The starting design was an 88-residue minibinder modeled against a diadenosine tetraphosphate hydrolase from Bacillaceae, with its first helix and one face of its sheet resting on the target's C-terminal helix. All structures and binding effects here were computed, and none has been checked by experiment.

Target: MESSLSNNKRGIAVVCNICEKHRNNEHILYEDNHWIVSMGPYESQVQGYIYLEPKRHIENWTEFNEDELLEMGKLIKKVESTIKRILDIDRLYVVTISEAVRHIHLHLIPREVGGEVRGLSLIEKATQQKASNMEMTMREFKSYENKIVLFLSD

Starting design: MSRAAVLLRRLAQYRAAGNRVIEVPFEGGNGRSFRAFIVYEDDLVNAFVLNEDDDDAVVVDRDEDVEEGDEFDASQFDDGSFDVSVRR

Backbone model:
């Protein structure tokens, strides 16, 4: 049985939100042998924002094994292809931070053609999860989520 | 895994989570059979069409508000796209 808890300091168990999310099958759009694709939060108001999360609880790039590294690039390509079927995007930003949640994960942040917010400002908008303008409705968000799930199976 | 198989798995996940799922079988162009699914999730309704013959599935976007107990119609437009709407 894999635990969502990790031992970070002197044997003290630390709850990992990502491990717990995976164990509970929450918000999963797709998974392969090593990776889980999950939806970025509605509150960010960045359409197409997606997380790539390794199934193993690791905190540093040096901890990845060869299979995890090999599949990462293929999965990024697959996600971009899927997003492009639904949204008209010009760039896909791929960002790794993992400060608040130490379980390493990638932020995949699409920048739509003609988007006014871009670059570091768009990355900040996505990762702070506190948009002041809720132009995207929850209905639109869920519709997009369901389309991604269907298309990622391809 | 085909889109049809993915949809069926996701419907099973919705049911396991306690979400109500309504099935509406219908015929499209040339008498082909389809199955529409309406899933109640929180305050929202998600709609899908399963096309088993082509091993395919699509999301049907909806703008209508719905209420518990509403009945639904499903049909196919001439361009092949689908409609799922509240029966009036």
């Amino acid at each position: 049985m894999e635990s969502s808890l990790s031992n970070n300091k002197r044997g003290i168990a630390v709850v990992c939100n990502i491990c717990e999310k995976h164990r509970n099958n929450e918000h999963i759009l797709y998974e392969d042998n090593h990776w889980i694709v999950s939806m970025g939060p509605y509150e960010s108001q960045v359409q197409g924002y997606i997380y790539l999360e390794p199934k193993r609880h690791i905190e540093n790039w040096t901890e990845f094994n060869e299979d995890e590294l090999l599949e990462m690039g293929k999965l990024i390509k697959k996600v971009e292809s899927t997003i492009k079927r639904i949204l008209d995007i010009d760039r896909l930003y791929v960002v790794t931070i993992s400060e608040a949640v130490r379980h390493i994960h990638l932020h995949l942040i699409p920048r739509e053609v003609g988007g006014e917010v871009r670059g570091l400002s768009l990355i900040e908008k996505a990762t702070q999860q506190k948009a002041s303008n809720m132009e995207m409705t929850m209905r639109e968000f869920k519709s997009y989520e369901n389309k991604i799930v269907l298309f990622l199976s391809d | 895994m085909s889109r049809a198989a993915v949809l069926l798995r996701r419907l099973a996940q919705y049911r396991a989570a306690g979400n109500r799922v309504i099935e509406v079988p219908f015929e499209g162009g040339n008498g082909r059979s389809f199955r529409a699914f309406i899933v109640y999730e929180d305050d929202l309704v998600n709609a899908f069409v399963l096309n088993e013959d082509d091993d395919d599935a699509v999301v049907v976007d909806r703008d209508e508000d719905v209420e518990e107990g509403d009945e639904f119609d499903a049909s196919q437009f001439d361009d092949g796209s689908f409609d799922v709407s509240v029966r009036r």

From the binder's helix, R3, V6, R10 and Y14 met the target between E145 and D154. The binder's strands covered M138 to L150, while its acidic loop, including D61 and D65, faced the target's R139, S143 and K147.

The first step combined R10Y, F48L and V58R. Binder R10 had formed a salt bridge with target E145, hydrogen-bonded to N146 and leaned on V149. On the strands, F48 had rested against N146 and V58 had grazed L150. The variant scored far below the start and could not be placed reliably. Losing the salt bridge may have contributed, but no single swap could be blamed.

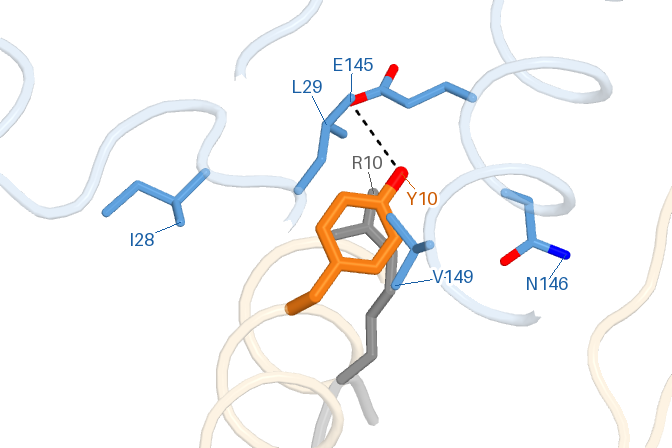
R10Y near target E145, N146 and V149, with the old side chain gray, the new one orange and target residues blue. These views use one predicted model apiece and draw its polar contacts as dashes; the description keeps to bonds found in a majority of the models.

R10K next changed that helix arginine alone, in its place beside target E145, N146 and V149. The swap was predicted to be tolerated, without improving on the start. Lysine only brushed N146 and V149, binder V6 lost L150, and Y14 lost its hydrogen bond to N146. Keeping a positive charge near E145 perhaps mattered more than the exact contacts.

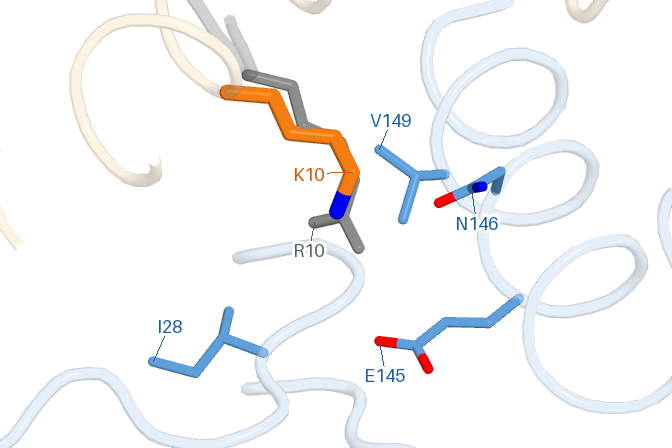
R10K with target E145, N146 and V149.

R3F replaced a helix arginine that paired with target D154 and lay against F151, close to the like charge of R85. It underperformed in silico, and its pose was uncertain. Phenylalanine would remove any repulsion from R85, but giving up the bridge to D154 presumably cost more.

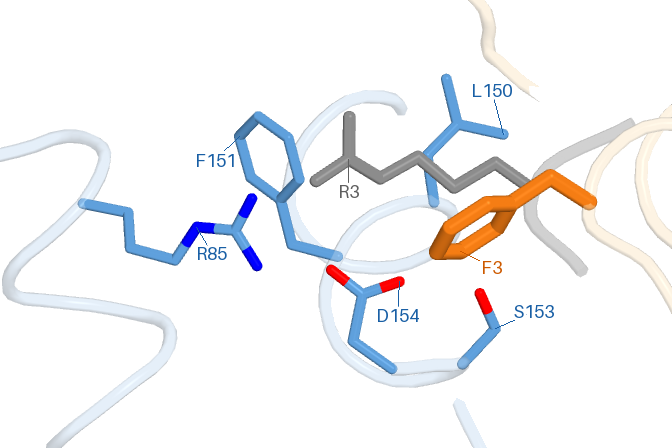
R3F laid onto the earlier design's pose, with target R85, F151 and D154.

R10G removed the side chain that reached target E145, N146 and V149. This variant was predicted to bind worse and yielded no dependable pose. Glycine offers neither charge nor reach, and it may also have loosened the helix.

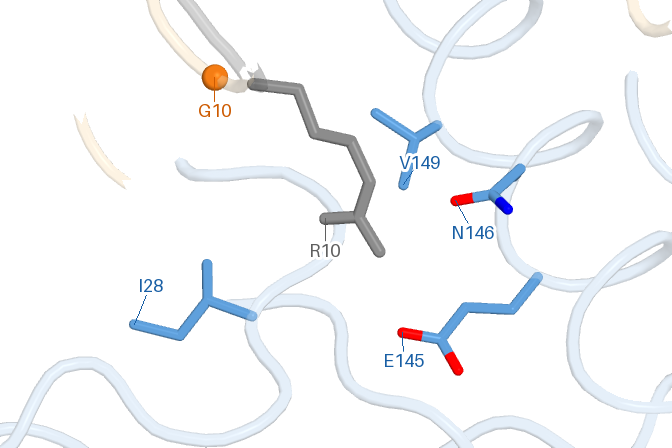
R10G laid onto the earlier design's pose, with target E145, N146 and V149.

At the binder's N-terminus, M1Q changed a residue that just skimmed target S153. The prediction was essentially unchanged, so the start remained the working design. Glutamine made the same glancing contact, suggesting that little depended on this position.

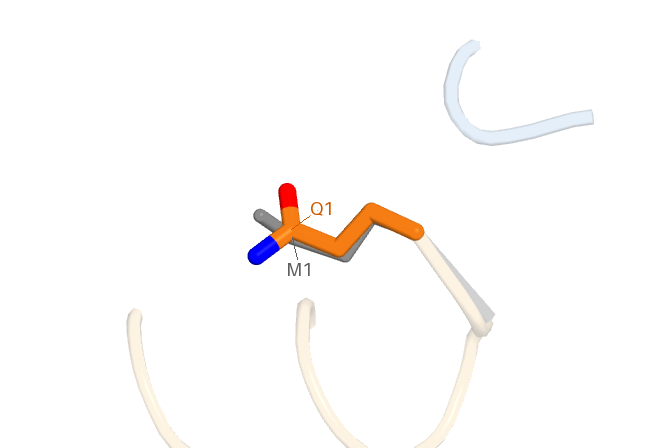
M1Q, with no target residue close enough to draw.

N46F, on the third strand, replaced an asparagine hydrogen-bonded to target N146. It outperformed the start in silico and became the working design. The ring settled against K142 and S143, while binder L44 lost its contact with K142. Lysine has a long hydrocarbon stem, and covering it with an aromatic ring was probably worth more than the hydrogen bond.

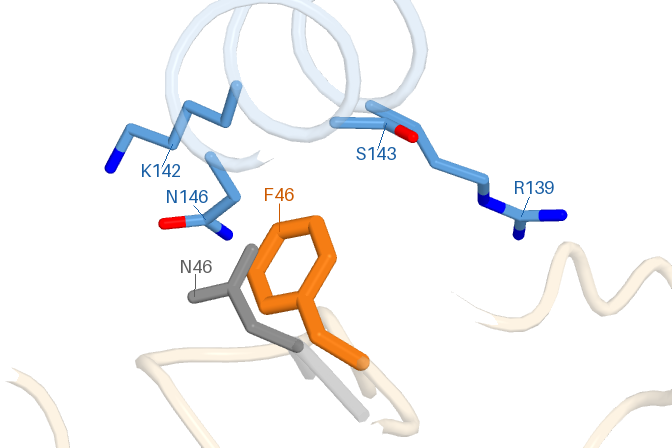
N46F with target K142, S143 and N146.

D63E lengthened a loop aspartate that, in the working design, only grazed target R139. The swap was neutral in silico and was not kept. Glutamate found no lasting partner, so its extra reach apparently offered nothing.

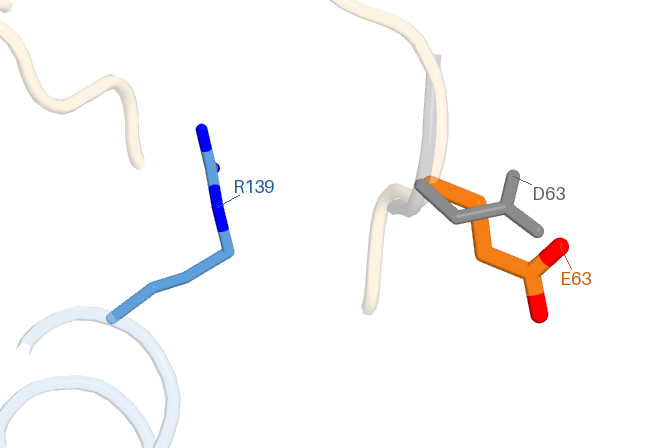
D63E with target R139.

L7T altered a helix leucine at the fringe of target L150. It scored below the working design. Threonine still brushed L150, but neighboring binder V6 lost hold of it. Since R10K had shed that same contact harmlessly, a likelier cause was that small, beta-branched threonine supported the helix less well.

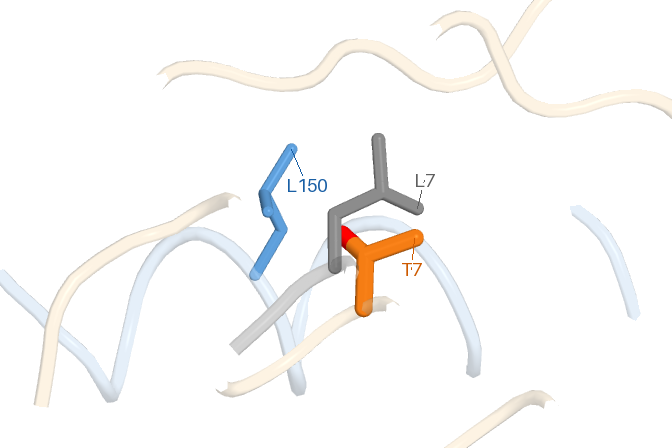
L7T with target L150.

The next step brought together R3K, E41D and R62Y. Binder R3 had bridged to target D154 and rested against L150 and F151. E41, on the second strand, had paired with K142, and loop residue R62 had skimmed R139. The combination was predicted to bind far better, and all three swaps entered the working design.

K3 kept the D154 bridge and hydrogen-bonded to the L150 backbone, though it remained near R85. D41 retained K142, and the backbone of Y62 hydrogen-bonded to R139. Elsewhere, binder R10 nestled against E145, Y14 against N146, and D65 regained its bridge to R139. Shorter charged side chains may have allowed a closer fit, and removing an arginine beside R139 may have eased repulsion, but the contributions could not be separated.

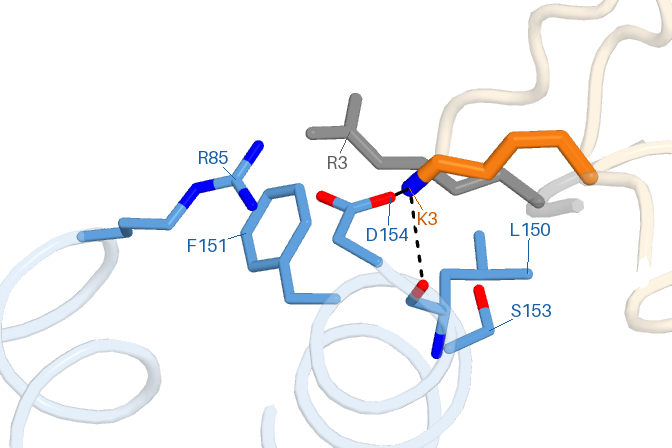
R3K with target R85, L150 and D154.

D65S changed the loop aspartate paired with target R139. The swap was predicted to be damaging. Serine made no persistent contact, and although the backbone of binder V45 picked up a hydrogen bond to R139, this seemingly did not make up for the lost charge pair.

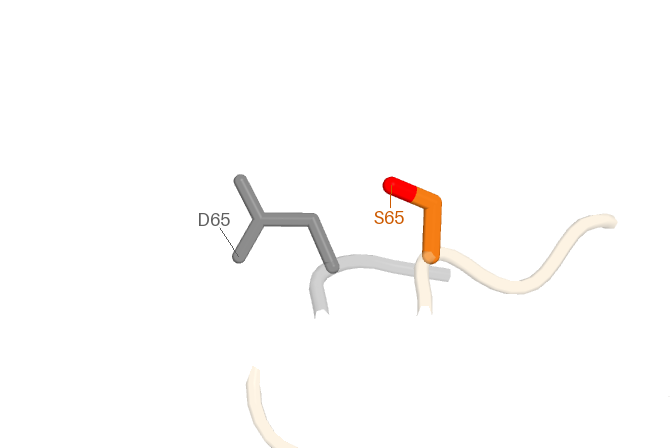
D65S, with the old binder laid onto the new pose and no target residue close enough to draw.

D78E lengthened a loop residue that had no regular contact with the target. The variant scored far below the working design. Glutamate also stayed clear of the target, yet binder Y14 no longer lay against N146 and the D65 bridge to R139 disappeared. The local contacts did not explain this, though an effect on the binder's fold was possible.

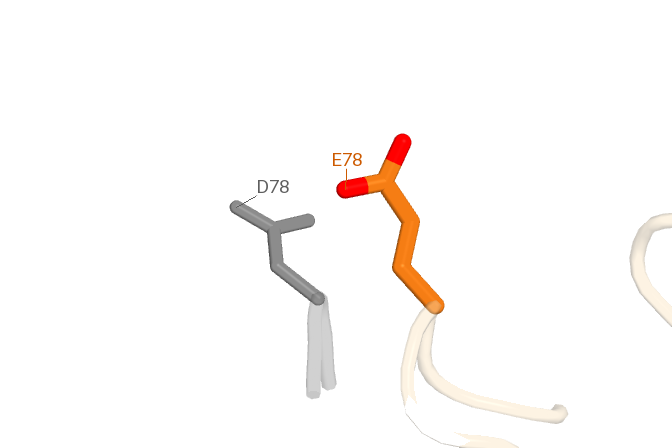
D78E, with no target residue close enough to draw.

V6L enlarged the helix valine seated against target V149 and S153. It underperformed by a wide margin in silico. Leucine kept only S153, while binder K3 lost its bridge to D154, Y14 its close fit on N146, and A57 its contact with L150. Binder D41 and V45 gained contacts with K142 and R139, respectively. The longer side chain probably did not fit and shifted the binder.

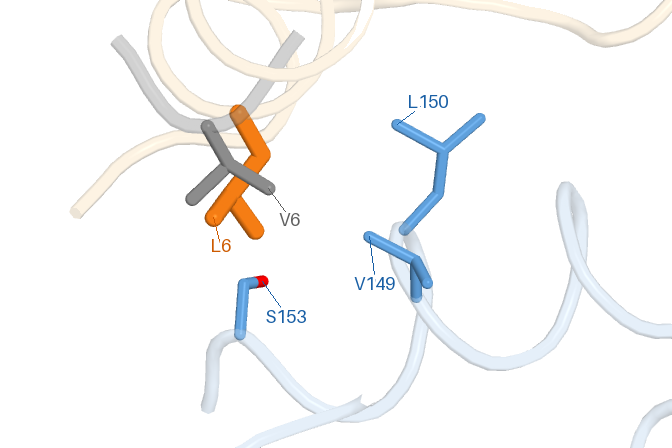
V6L with target V149, L150 and S153.

L8E put a charge on the first helix, at a leucine that did not engage the target. It was predicted to be advantageous and was carried forward. Glutamate made no steady contact either, but binder K3 gained a hydrogen bond to S153, Q13 gained one to the I28 backbone, and F46 reached R139. The benefit looked indirect, perhaps because an acid near the binder's own arginines steadied the helix.

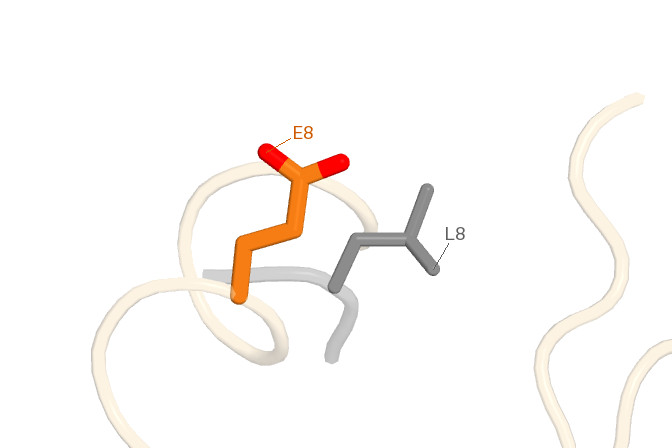
L8E, with no target residue close enough to draw.

On the fourth strand, A57L added bulk where alanine lay against target L150. The variant was predicted to bind much worse. Leucine still touched L150, as binder K3 and V59 now did, and R9 leaned on E31. However, K3 lost its hydrogen bond to the L150 backbone, V6 lost V149, and F46 lost R139. The larger residue seemed to wedge the interface out of register.

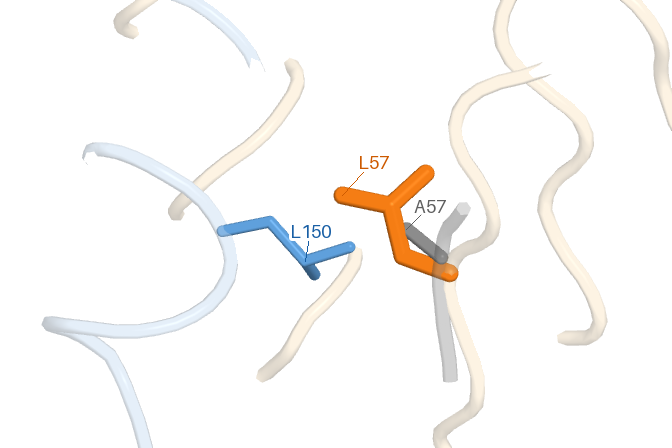
A57L with target L150.

R10E reversed the charge of the arginine that engaged target E145, N146 and V149. It was predicted to be severely damaging. Glutamate retained only V149, binder V6 lost that residue, and D63 and D65 let go of R139, although the Y62 backbone bonded to it. Repulsion from E145 was the likely cause, consistent with lysine being tolerated here and glycine faring worse.

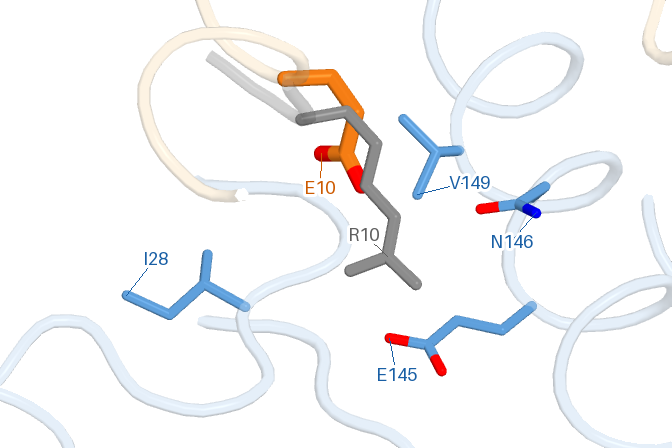
R10E with target E145, N146 and V149.

R9L replaced a helix arginine that formed a salt bridge with target E31. It scored about level with the working design and was not adopted. Leucine had no stable partner, suggesting that this peripheral bridge contributed little.

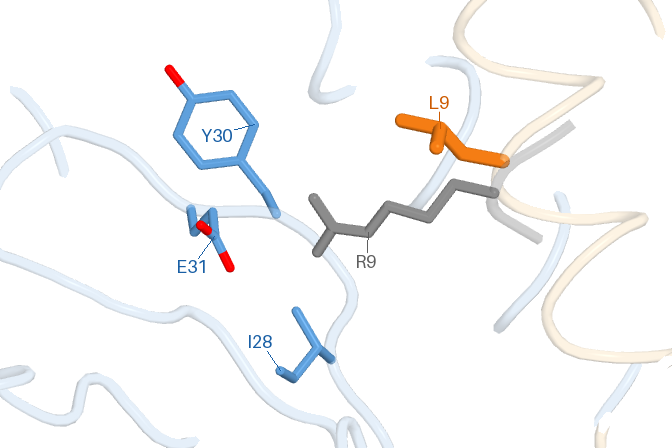
R9L with target I28, Y30 and E31.

Another step combined K3Q, Y14R and E64R. Binder K3 had engaged target D154, S153 and the L150 backbone, Y14 had rested on and hydrogen-bonded to N146, and the backbone of loop residue E64 had bonded to R139. The variant scored far below the working design.

Q3 kept only the L150 bond, R14 made no lasting contact, and R64 merely skimmed R139. Binder F46 and D65 lost R139 and D61 lost K147, while Q13 gained N25 and F48 gained L150. Uncharging position 3, removing the tyrosine ring and placing arginine beside R139 were all plausible causes, and none was isolated.

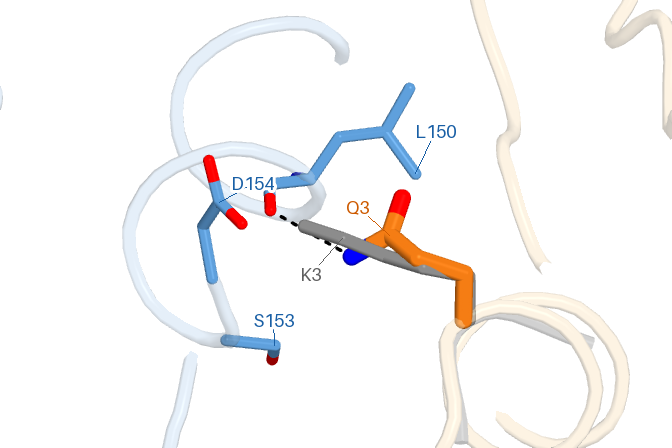
K3Q with target L150, S153 and D154.

The best design overall was therefore the one reached with L8E, which also carried R3K, E41D, N46F and R62Y. It was predicted to bind far better than the start, with a confidently modeled interface.

Final design: MSKAAVLERRLAQYRAAGNRVIEVPFEGGNGRSFRAFIVYDDDLVFAFVLNEDDDDAVVVDYDEDVEEGDEFDASQFDDGSFDVSVRR

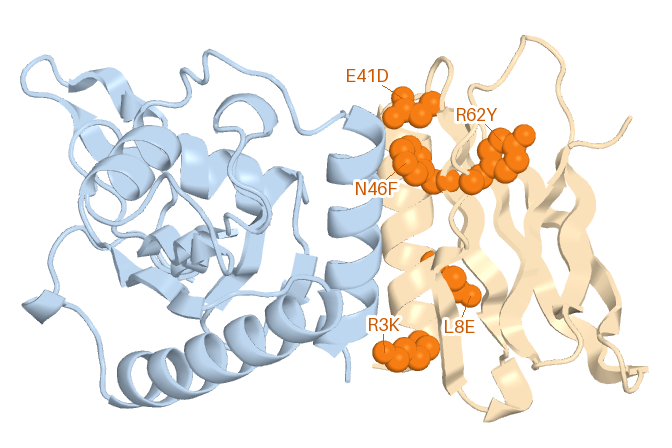
The final complex, with the target pale blue, the binder pale orange and side chains that differ from the start as orange spheres.

For this target, the predictions favored a binder that matched the charges along the C-terminal helix. That meant positive side chains at binder positions 3 and 10, facing D154 and E145, and an acid at 65 facing R139. Acids at 41 and 61 also paired with K142 and K147, though their charges were never removed to test their worth. Between these pairs, the models preferred phenylalanine at 46 over the stems of R139 and K142, and small residues at 6 and 57 against V149 and L150. Y14 and F48 covered N146, but were changed only alongside other swaps.

Away from the main contacts, the predictions favored leucine at 7, glutamate at 8 and aspartate at 78, while positions 1, 9 and 63 accepted the swaps tried. They argued against extra bulk beside V149 and L150, an acid opposite E145, and removing the charges that met E145, D154 and R139.